Client: What is the target, and where does the binder sit?

Consultant: It is an MI domain-containing protein from Petrosaviidae, possibly just one domain of it. The site is a helical surface, largely hydrophobic with some polar and acidic residues.

Client: Here is the target: MPSAPVTSPTPSQKTTAAPKSNPNELRKKTISLLEEYFHIRMLDEALECVKELQRPEYYPEVVKEAINLALDKGSNFVDPAVKLLEFLYSKKVFTPQDLATGCLLYGSMVDEIAIDLCQ

And the starting design, a 75-residue minibinder: NEAERLIEKSLKRFEKGDMGAESMEKFAELIKRIAKDKKKREKYLAVIDAMEENADKSKKAYIFGLKIFMLVMLQ

Structure prediction before any mutation:
Amino acid sequence: MPSAPVTSPTPSQKTTAAPKSNPNELRKKTISLLEEYFHIRMLDEALECVKELQRPEYYPEVVKEAINLALDKGSNFVDPAVKLLEFLYSKKVFTPQDLATGCLLYGSMVDEIAIDLCQ
Amino acid sequence: NEAERLIEKSLKRFEKGDMGAESMEKFAELIKRIAKDKKKREKYLAVIDAMEENADKSKKAYIFGLKIFMLVMLQ
């Protein structure tokens, strides 16, 4: 008597790669790594998480999100945010251009909201 | 001193909202020239704090971003 069980749904390996560069996923990963950093304050771990993004063109957005998230959490998170940015700069992960662009992106994001809401 | 003159010129442009990545990179090079002088470092941090306090609503975030950028570069 064959009593082969119905094969349970096997782990099908989704080996066909999804396209990378999902901007929404990249943003979620960035917020996640920053929230963990603000919780644990481990600079080396944050550096590895940033490098694991494998998206150097996104680094200005990481700078912007670090500033934005620090201020959302409160002004006493500014100092840890500066320490992170300085660490990534000192380790040559961020360039001066990444930092400058990210700071400008932060300013422009807030400016757009303030102008729209000042009615 | 020429470095300070150029720093002050940059800050006046930034205060008017004339900020870009290239001008901020030049500003960083100037700030690094005076970063070892504790008095000058403290002077320009105080200038930026005053700029932020006095900025109208639409510019405060830009000045704050500039402050963060300067703090990182002064390390």

What is the evidence for each mutation's effect?

Consultant: Structures and outcomes alike are computed, with each predicted complex assessed at its interface, and nothing is measured. Each step mutates the binder and is compared with the working design, the best so far.

Client: The first step is G to A at position 20, A to D at 21 and M to G at 24. M24 packs on target A100 and L104, while the other two only graze that area.

Consultant: This is predicted to be strongly deleterious. None of the three keeps a steady contact, the binder shifts, and its M73 leaves target P96 and L99. Removing methionine's side chain probably uncovers a hydrophobic patch, though the other mutations may contribute.

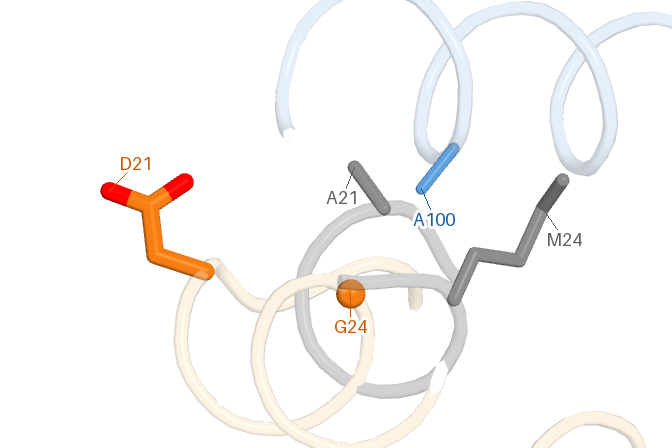
M to G at 24 and A to D at 21 near target A100, with the old binder overlaid on the new pose, old side chains gray, new ones orange and target residues blue. Only one of the repeated predictions is pictured each time, with dashes for its possible hydrogen bonds; the text goes by what most predictions agree on, which may be fewer bonds.

Client: What about F to H at position 64 and L to A at 71? In the binder's fourth helix, F64 touches target I67, L71 and V78, and the binder's own L71 touches target V82.

Consultant: The pair is predicted to be highly deleterious. A71 still reaches target V82, but H64 retains only target L71. Histidine, smaller and more polar, likely suits that greasy cluster poorly.

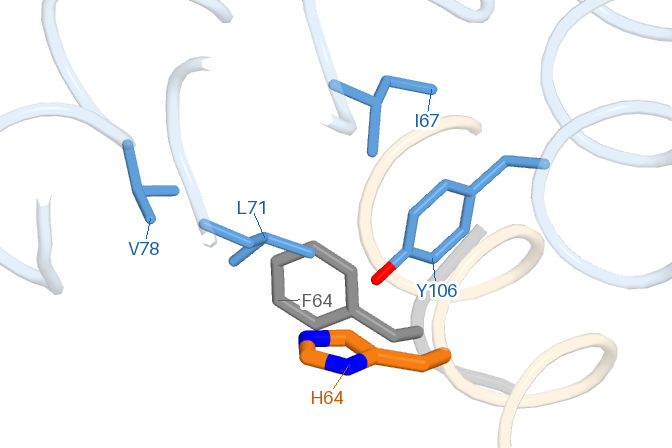
F to H at 64, with target I67, L71, V78 and Y106.

Client: Next come A to R at position 61, I to D at 68 and F to I at 69. A61 rests on target Y106 and V110, I68 on I67 and V82, and F69 on L99 and A100.

Consultant: These are predicted to be severely deleterious. No reliable placement emerges, so the new contacts are unknown. Putting charges against hydrophobic surface is a plausible cause, since they must shed water with little in return.

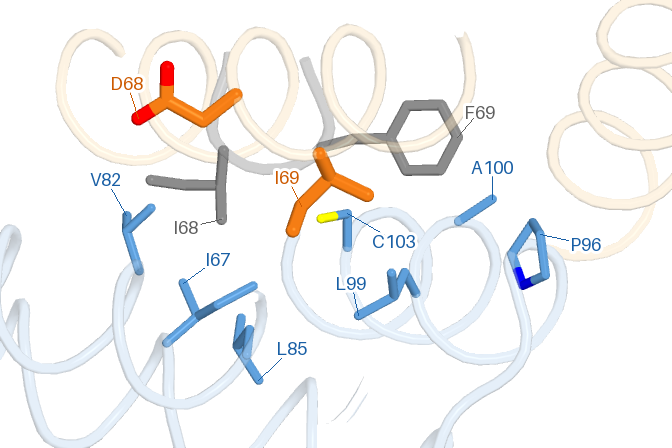
F to I at 69 and I to D at 68, with target I67, V82, L99 and A100 among the neighbours.

Client: Suppose we take A to S at position 21, M to L at 24 and Y to F at 62. A21 skims target A100, T101 and L104, M24 covers A100 and L104, and Y62 lies on G107 and S108.

Consultant: Conservative as it looks, the set is predicted to be strongly deleterious. L24 trades target L104 for Q97, S21 brushes Q97, and F62 adds L104. Binder K32 loses its hydrogen bond to target Y89. Branched leucine may fit less well than flexible methionine, but its effect isn't isolated.

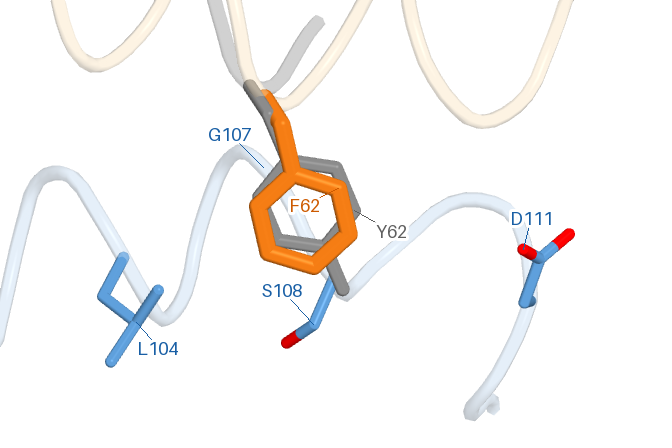
Y to F at 62, with target L104, G107, S108 and D111.

Client: And M to F at position 19, E to Q at 25 and K to F at 32? Loop residue M19 touches target L104, E25 touches Q97, and K32 hydrogen-bonds to Y89.

Consultant: That combination is predicted to be very deleterious. F19 finds no stable partner, Q25 hardly reaches target Q97, and F32 settles on P96. Phenylalanine cannot replace lysine's hydrogen bond, which may explain part of the loss.

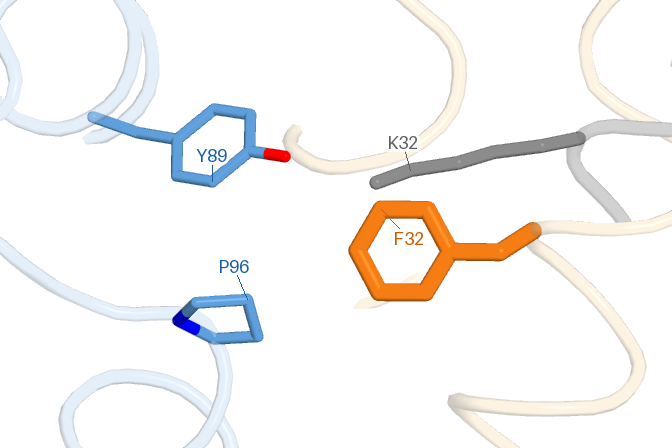
K to F at 32, with target Y89 and P96.

Client: How about A to F at position 21 and F to W at 64? A21 lightly touches the area around target A100, and F64 sits on I67, L71 and V78.

Consultant: The larger rings are predicted to be strongly deleterious. F21 packs on target Q97 and A100, but W64 misses I67, and binder V72 and M73 both leave target Y89. The bulk seems to unseat the end of the fourth helix.

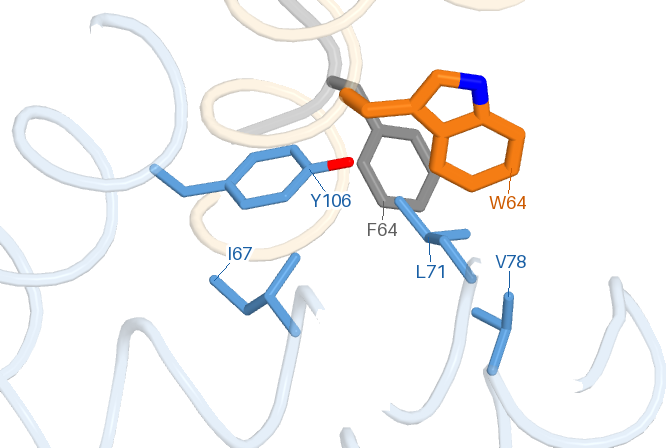
F to W at 64, with target I67, L71, V78 and Y106.

Client: Then E to D at position 25, which touches target Q97, and F to W at 69, which touches L99 and A100?

Consultant: This step is predicted to be sharply deleterious. D25 only grazes target Q97. W69 keeps its partners and adds C103, yet binder V72 loses target Y89 and M73 loses P96. Tryptophan may wedge its neighbours away.

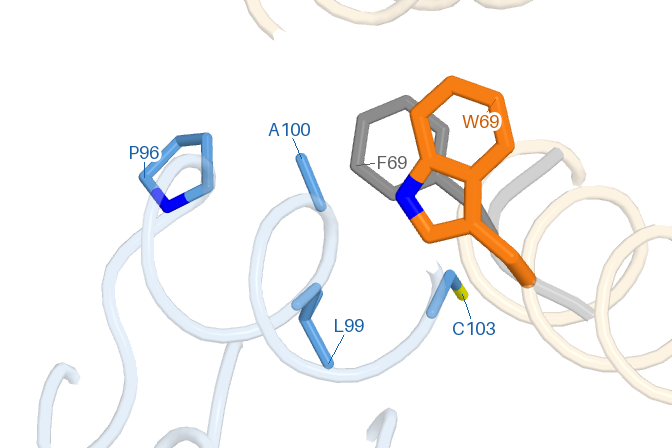
F to W at 69, with target P96, L99, A100 and C103.

Client: Now Y to I at position 44, Y to R at 62 and L to K at 71. Y44, in the third helix, has no steady target contact. Y62 lies on target G107 and S108, and binder L71 on target V82.

Consultant: Together they are predicted to be beneficial, and all three enter the working design. I44 stays off the target, R62 just brushes G107, and K71 still packs on V82, presumably through its hydrocarbon stem. Binder A21, E25 and A61 gain packing on target A100, P96 and G107 respectively. Positive charge may suit a site with acidic E86 and D111, but no salt bridge appears and no single mutation can take credit.

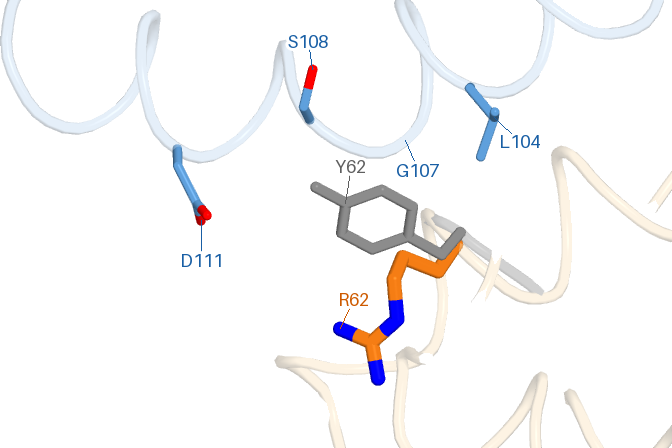
Y to R at 62, with target L104, G107, S108 and D111.

Client: From there, what of K to H at position 71 and V to L at 72? K71 touches target V82, while V72 nestles among L85, E86, Y89 and L99.

Consultant: They are predicted to be severely deleterious, and the binder has no dependable placement. Leucine may overfill valine's enclosed spot, although the histidine could also be responsible.

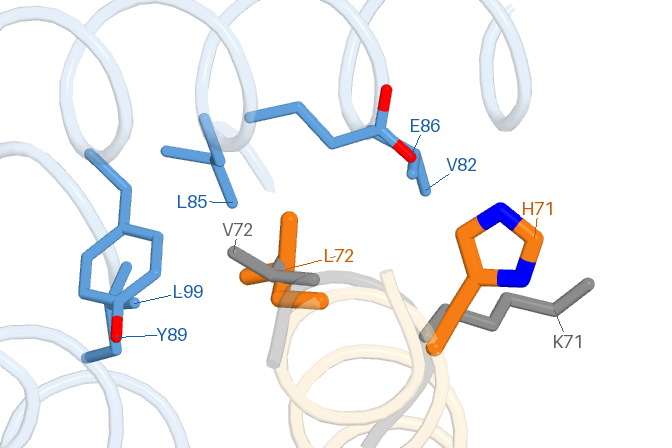
V to L at 72 and K to H at 71, with target V82, L85, E86, Y89 and L99.

Client: Consider A to T at position 21, F to I at 64 and M to I at 73. A21 touches target A100, F64 now spans I67, L71, V78 and Y106, and M73 meets Y89 and P96.

Consultant: The result is predicted to be strongly deleterious. T21 packs on target Q97 and hydrogen-bonds to T101, but I64 loses I67 and V78, and I73 merely skims L99. Isoleucine apparently lacks the reach needed at either position.

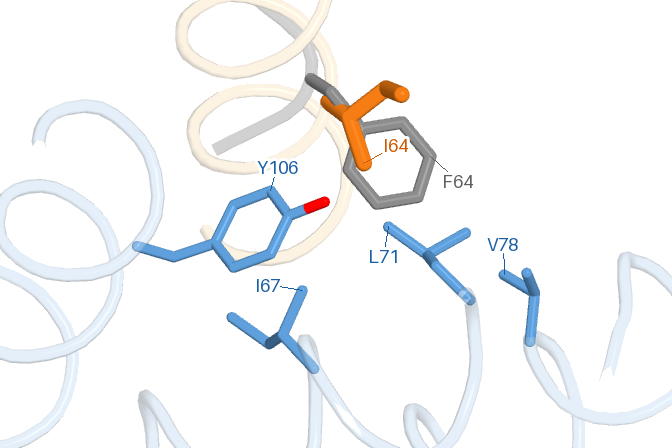
F to I at 64, with target I67, L71, V78 and Y106.

Client: What about F to V at position 64, on that same cluster, with Q to S at 75, where the terminal glutamine grazes target E86?

Consultant: This is predicted to be deleterious. S75 packs on target E86, but V64 keeps only Y106, and binder I68 leaves target C103. Valine is probably too small to cover the cluster.

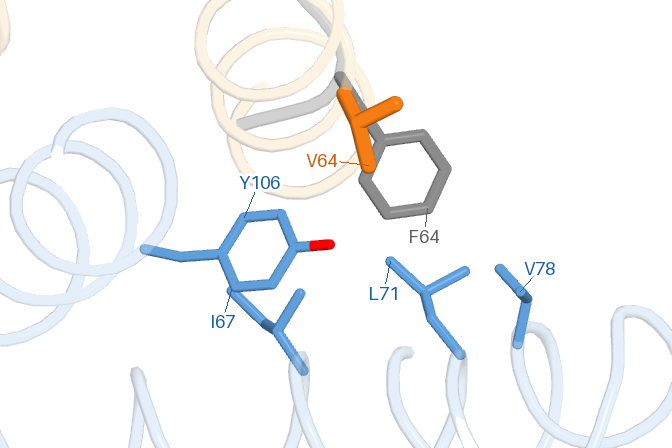
F to V at 64, with target I67, L71, V78 and Y106.

Client: And K to H at position 71 with Q to E at 75? The lysine rests on target V82, and the glutamine is just within reach of E86.

Consultant: That pairing is predicted to be highly deleterious. H71 scarcely touches target V82, and E75 lies against E86, negative beside negative. Repulsion and weaker packing probably both matter.

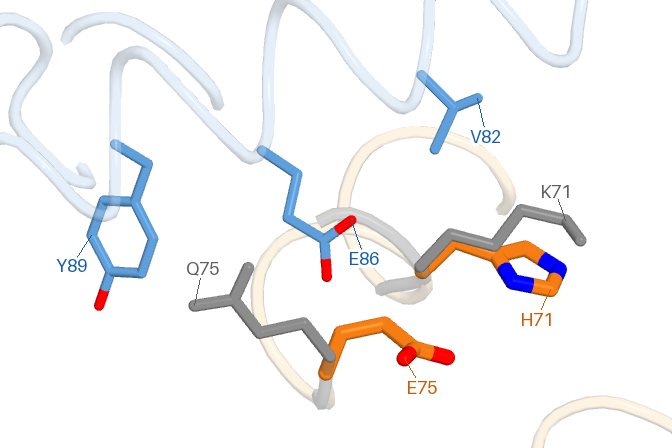
Q to E at 75 and K to H at 71, with target V82, E86 and Y89.

Client: Next are E to Y at position 25, R to H at 62 and F to E at 64. E25 touches target P96 and Q97, R62 brushes G107, and F64 covers its hydrophobic cluster.

Consultant: The trio is predicted to be strongly deleterious. Y25 keeps target P96, and H62 hydrogen-bonds to D111 and the backbone of G107, but E64 holds only L71. A charge in place of the ring likely costs more than those bonds repay.

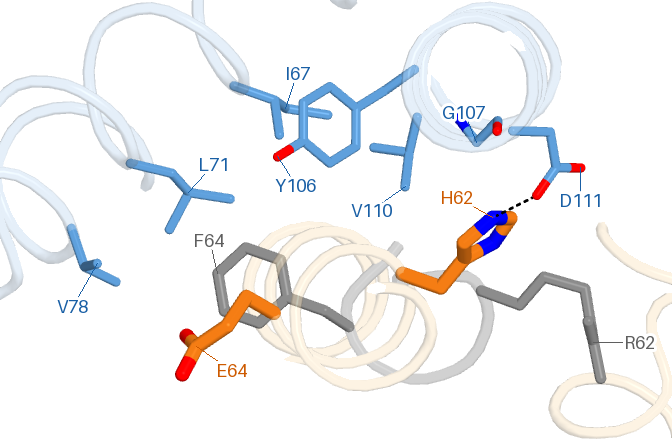
F to E at 64 and R to H at 62, with target I67, L71, V78, Y106, G107, V110 and D111.

Client: What about E to V at position 25 and I to L at 31, both in the second helix? E25 meets target P96 and Q97, and I31 has no steady target contact.

Consultant: These are predicted to be beneficial, and both join the working design. V25 keeps target P96 and releases Q97, while binder A21 gains target T101. A small nonpolar side chain may suit the proline ring better than a charged one. L31 stays off the target but could help internally, so the credit is uncertain.

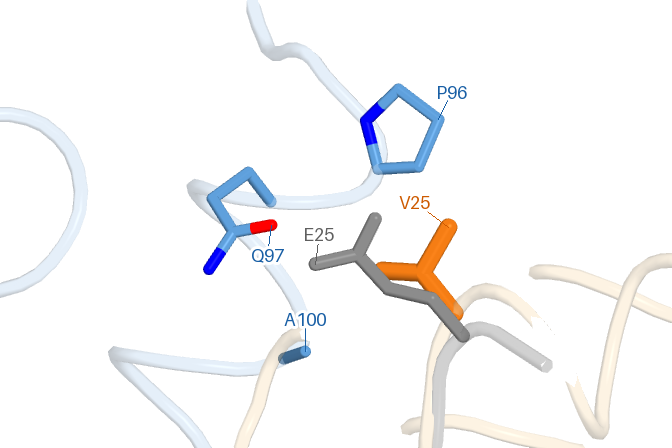
E to V at 25, with target P96, Q97 and A100.

Client: Then E to K at position 53, which has no steady target contact, and A to L at 61, which touches target V110?

Consultant: This is predicted to be neutral, so the working design stands. K53 remains off the target, while L61 reaches Y106, G107, M109 and V110. There is evidently room for leucine, but the contacts don't explain why it brings no gain.

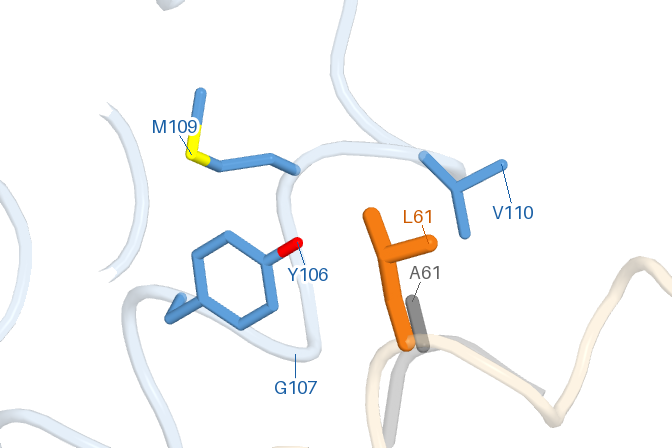
A to L at 61, with target Y106, G107, M109 and V110.

Client: And G to V at position 65 with Q to R at 75? G65 only skims target C103, and Q75 now packs on E86.

Consultant: The step is predicted to be strongly deleterious, even though R75 forms a salt bridge with target E86 and V65 packs on C103 and Y106. Binder F64 loses target I67, and binder I68 and F69 both lose C103. Valine may prop the helix away where glycine allows a close approach.

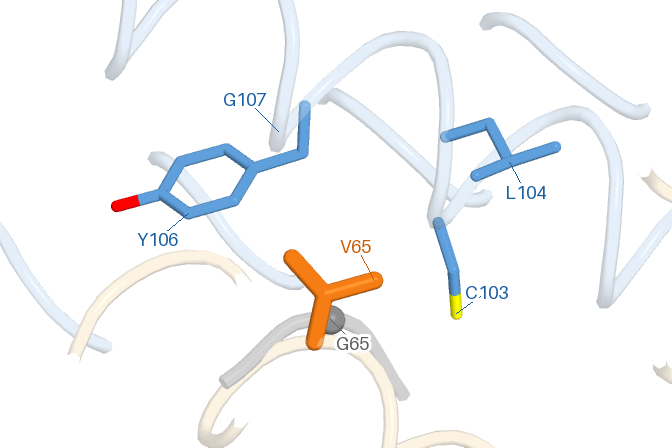
G to V at 65, with target C103, L104, Y106 and G107.

Client: Which design is best overall?

Consultant: The one carrying V25, L31, I44, R62 and K71. It is predicted to improve on the start, with a confidently modelled interface: NEAERLIEKSLKRFEKGDMGAESMVKFAELLKRIAKDKKKREKILAVIDAMEENADKSKKARIFGLKIFMKVMLQ

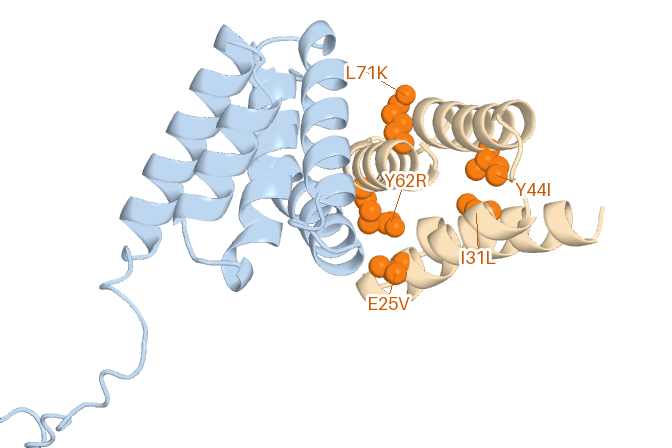
The final complex, target pale blue and binder pale orange, with side chains that differ from the start as orange spheres.

Client: So what does this target want from a binder?

Consultant: The predictions favor a closely fitted hydrophobic face on the fourth helix. Binder F64 covers target I67, L71, V78 and Y106, and every replacement tried loses I67. Binder I68 and F69 cover the stretch around target V82, L99 and C103, compact V72 fits by L85 and Y89, and flexible M73 reaches P96. Glycine at 65 seems to let that face sit close.

On the second helix, they favor small A21 on target A100 and T101, M24 on A100 and L104, nonpolar V25 on P96, and K32 hydrogen-bonding to Y89. Positive side chains are accommodated at binder positions 62 and 71, and 61 takes alanine or leucine.

Because mutations come in groups, these preferences are inferences. The predictions disfavor charge at binder 64 or 68, extra bulk at 64, 65, 69 or 72, an acid beside target E86, and new polar bonds that come at the expense of hydrophobic packing.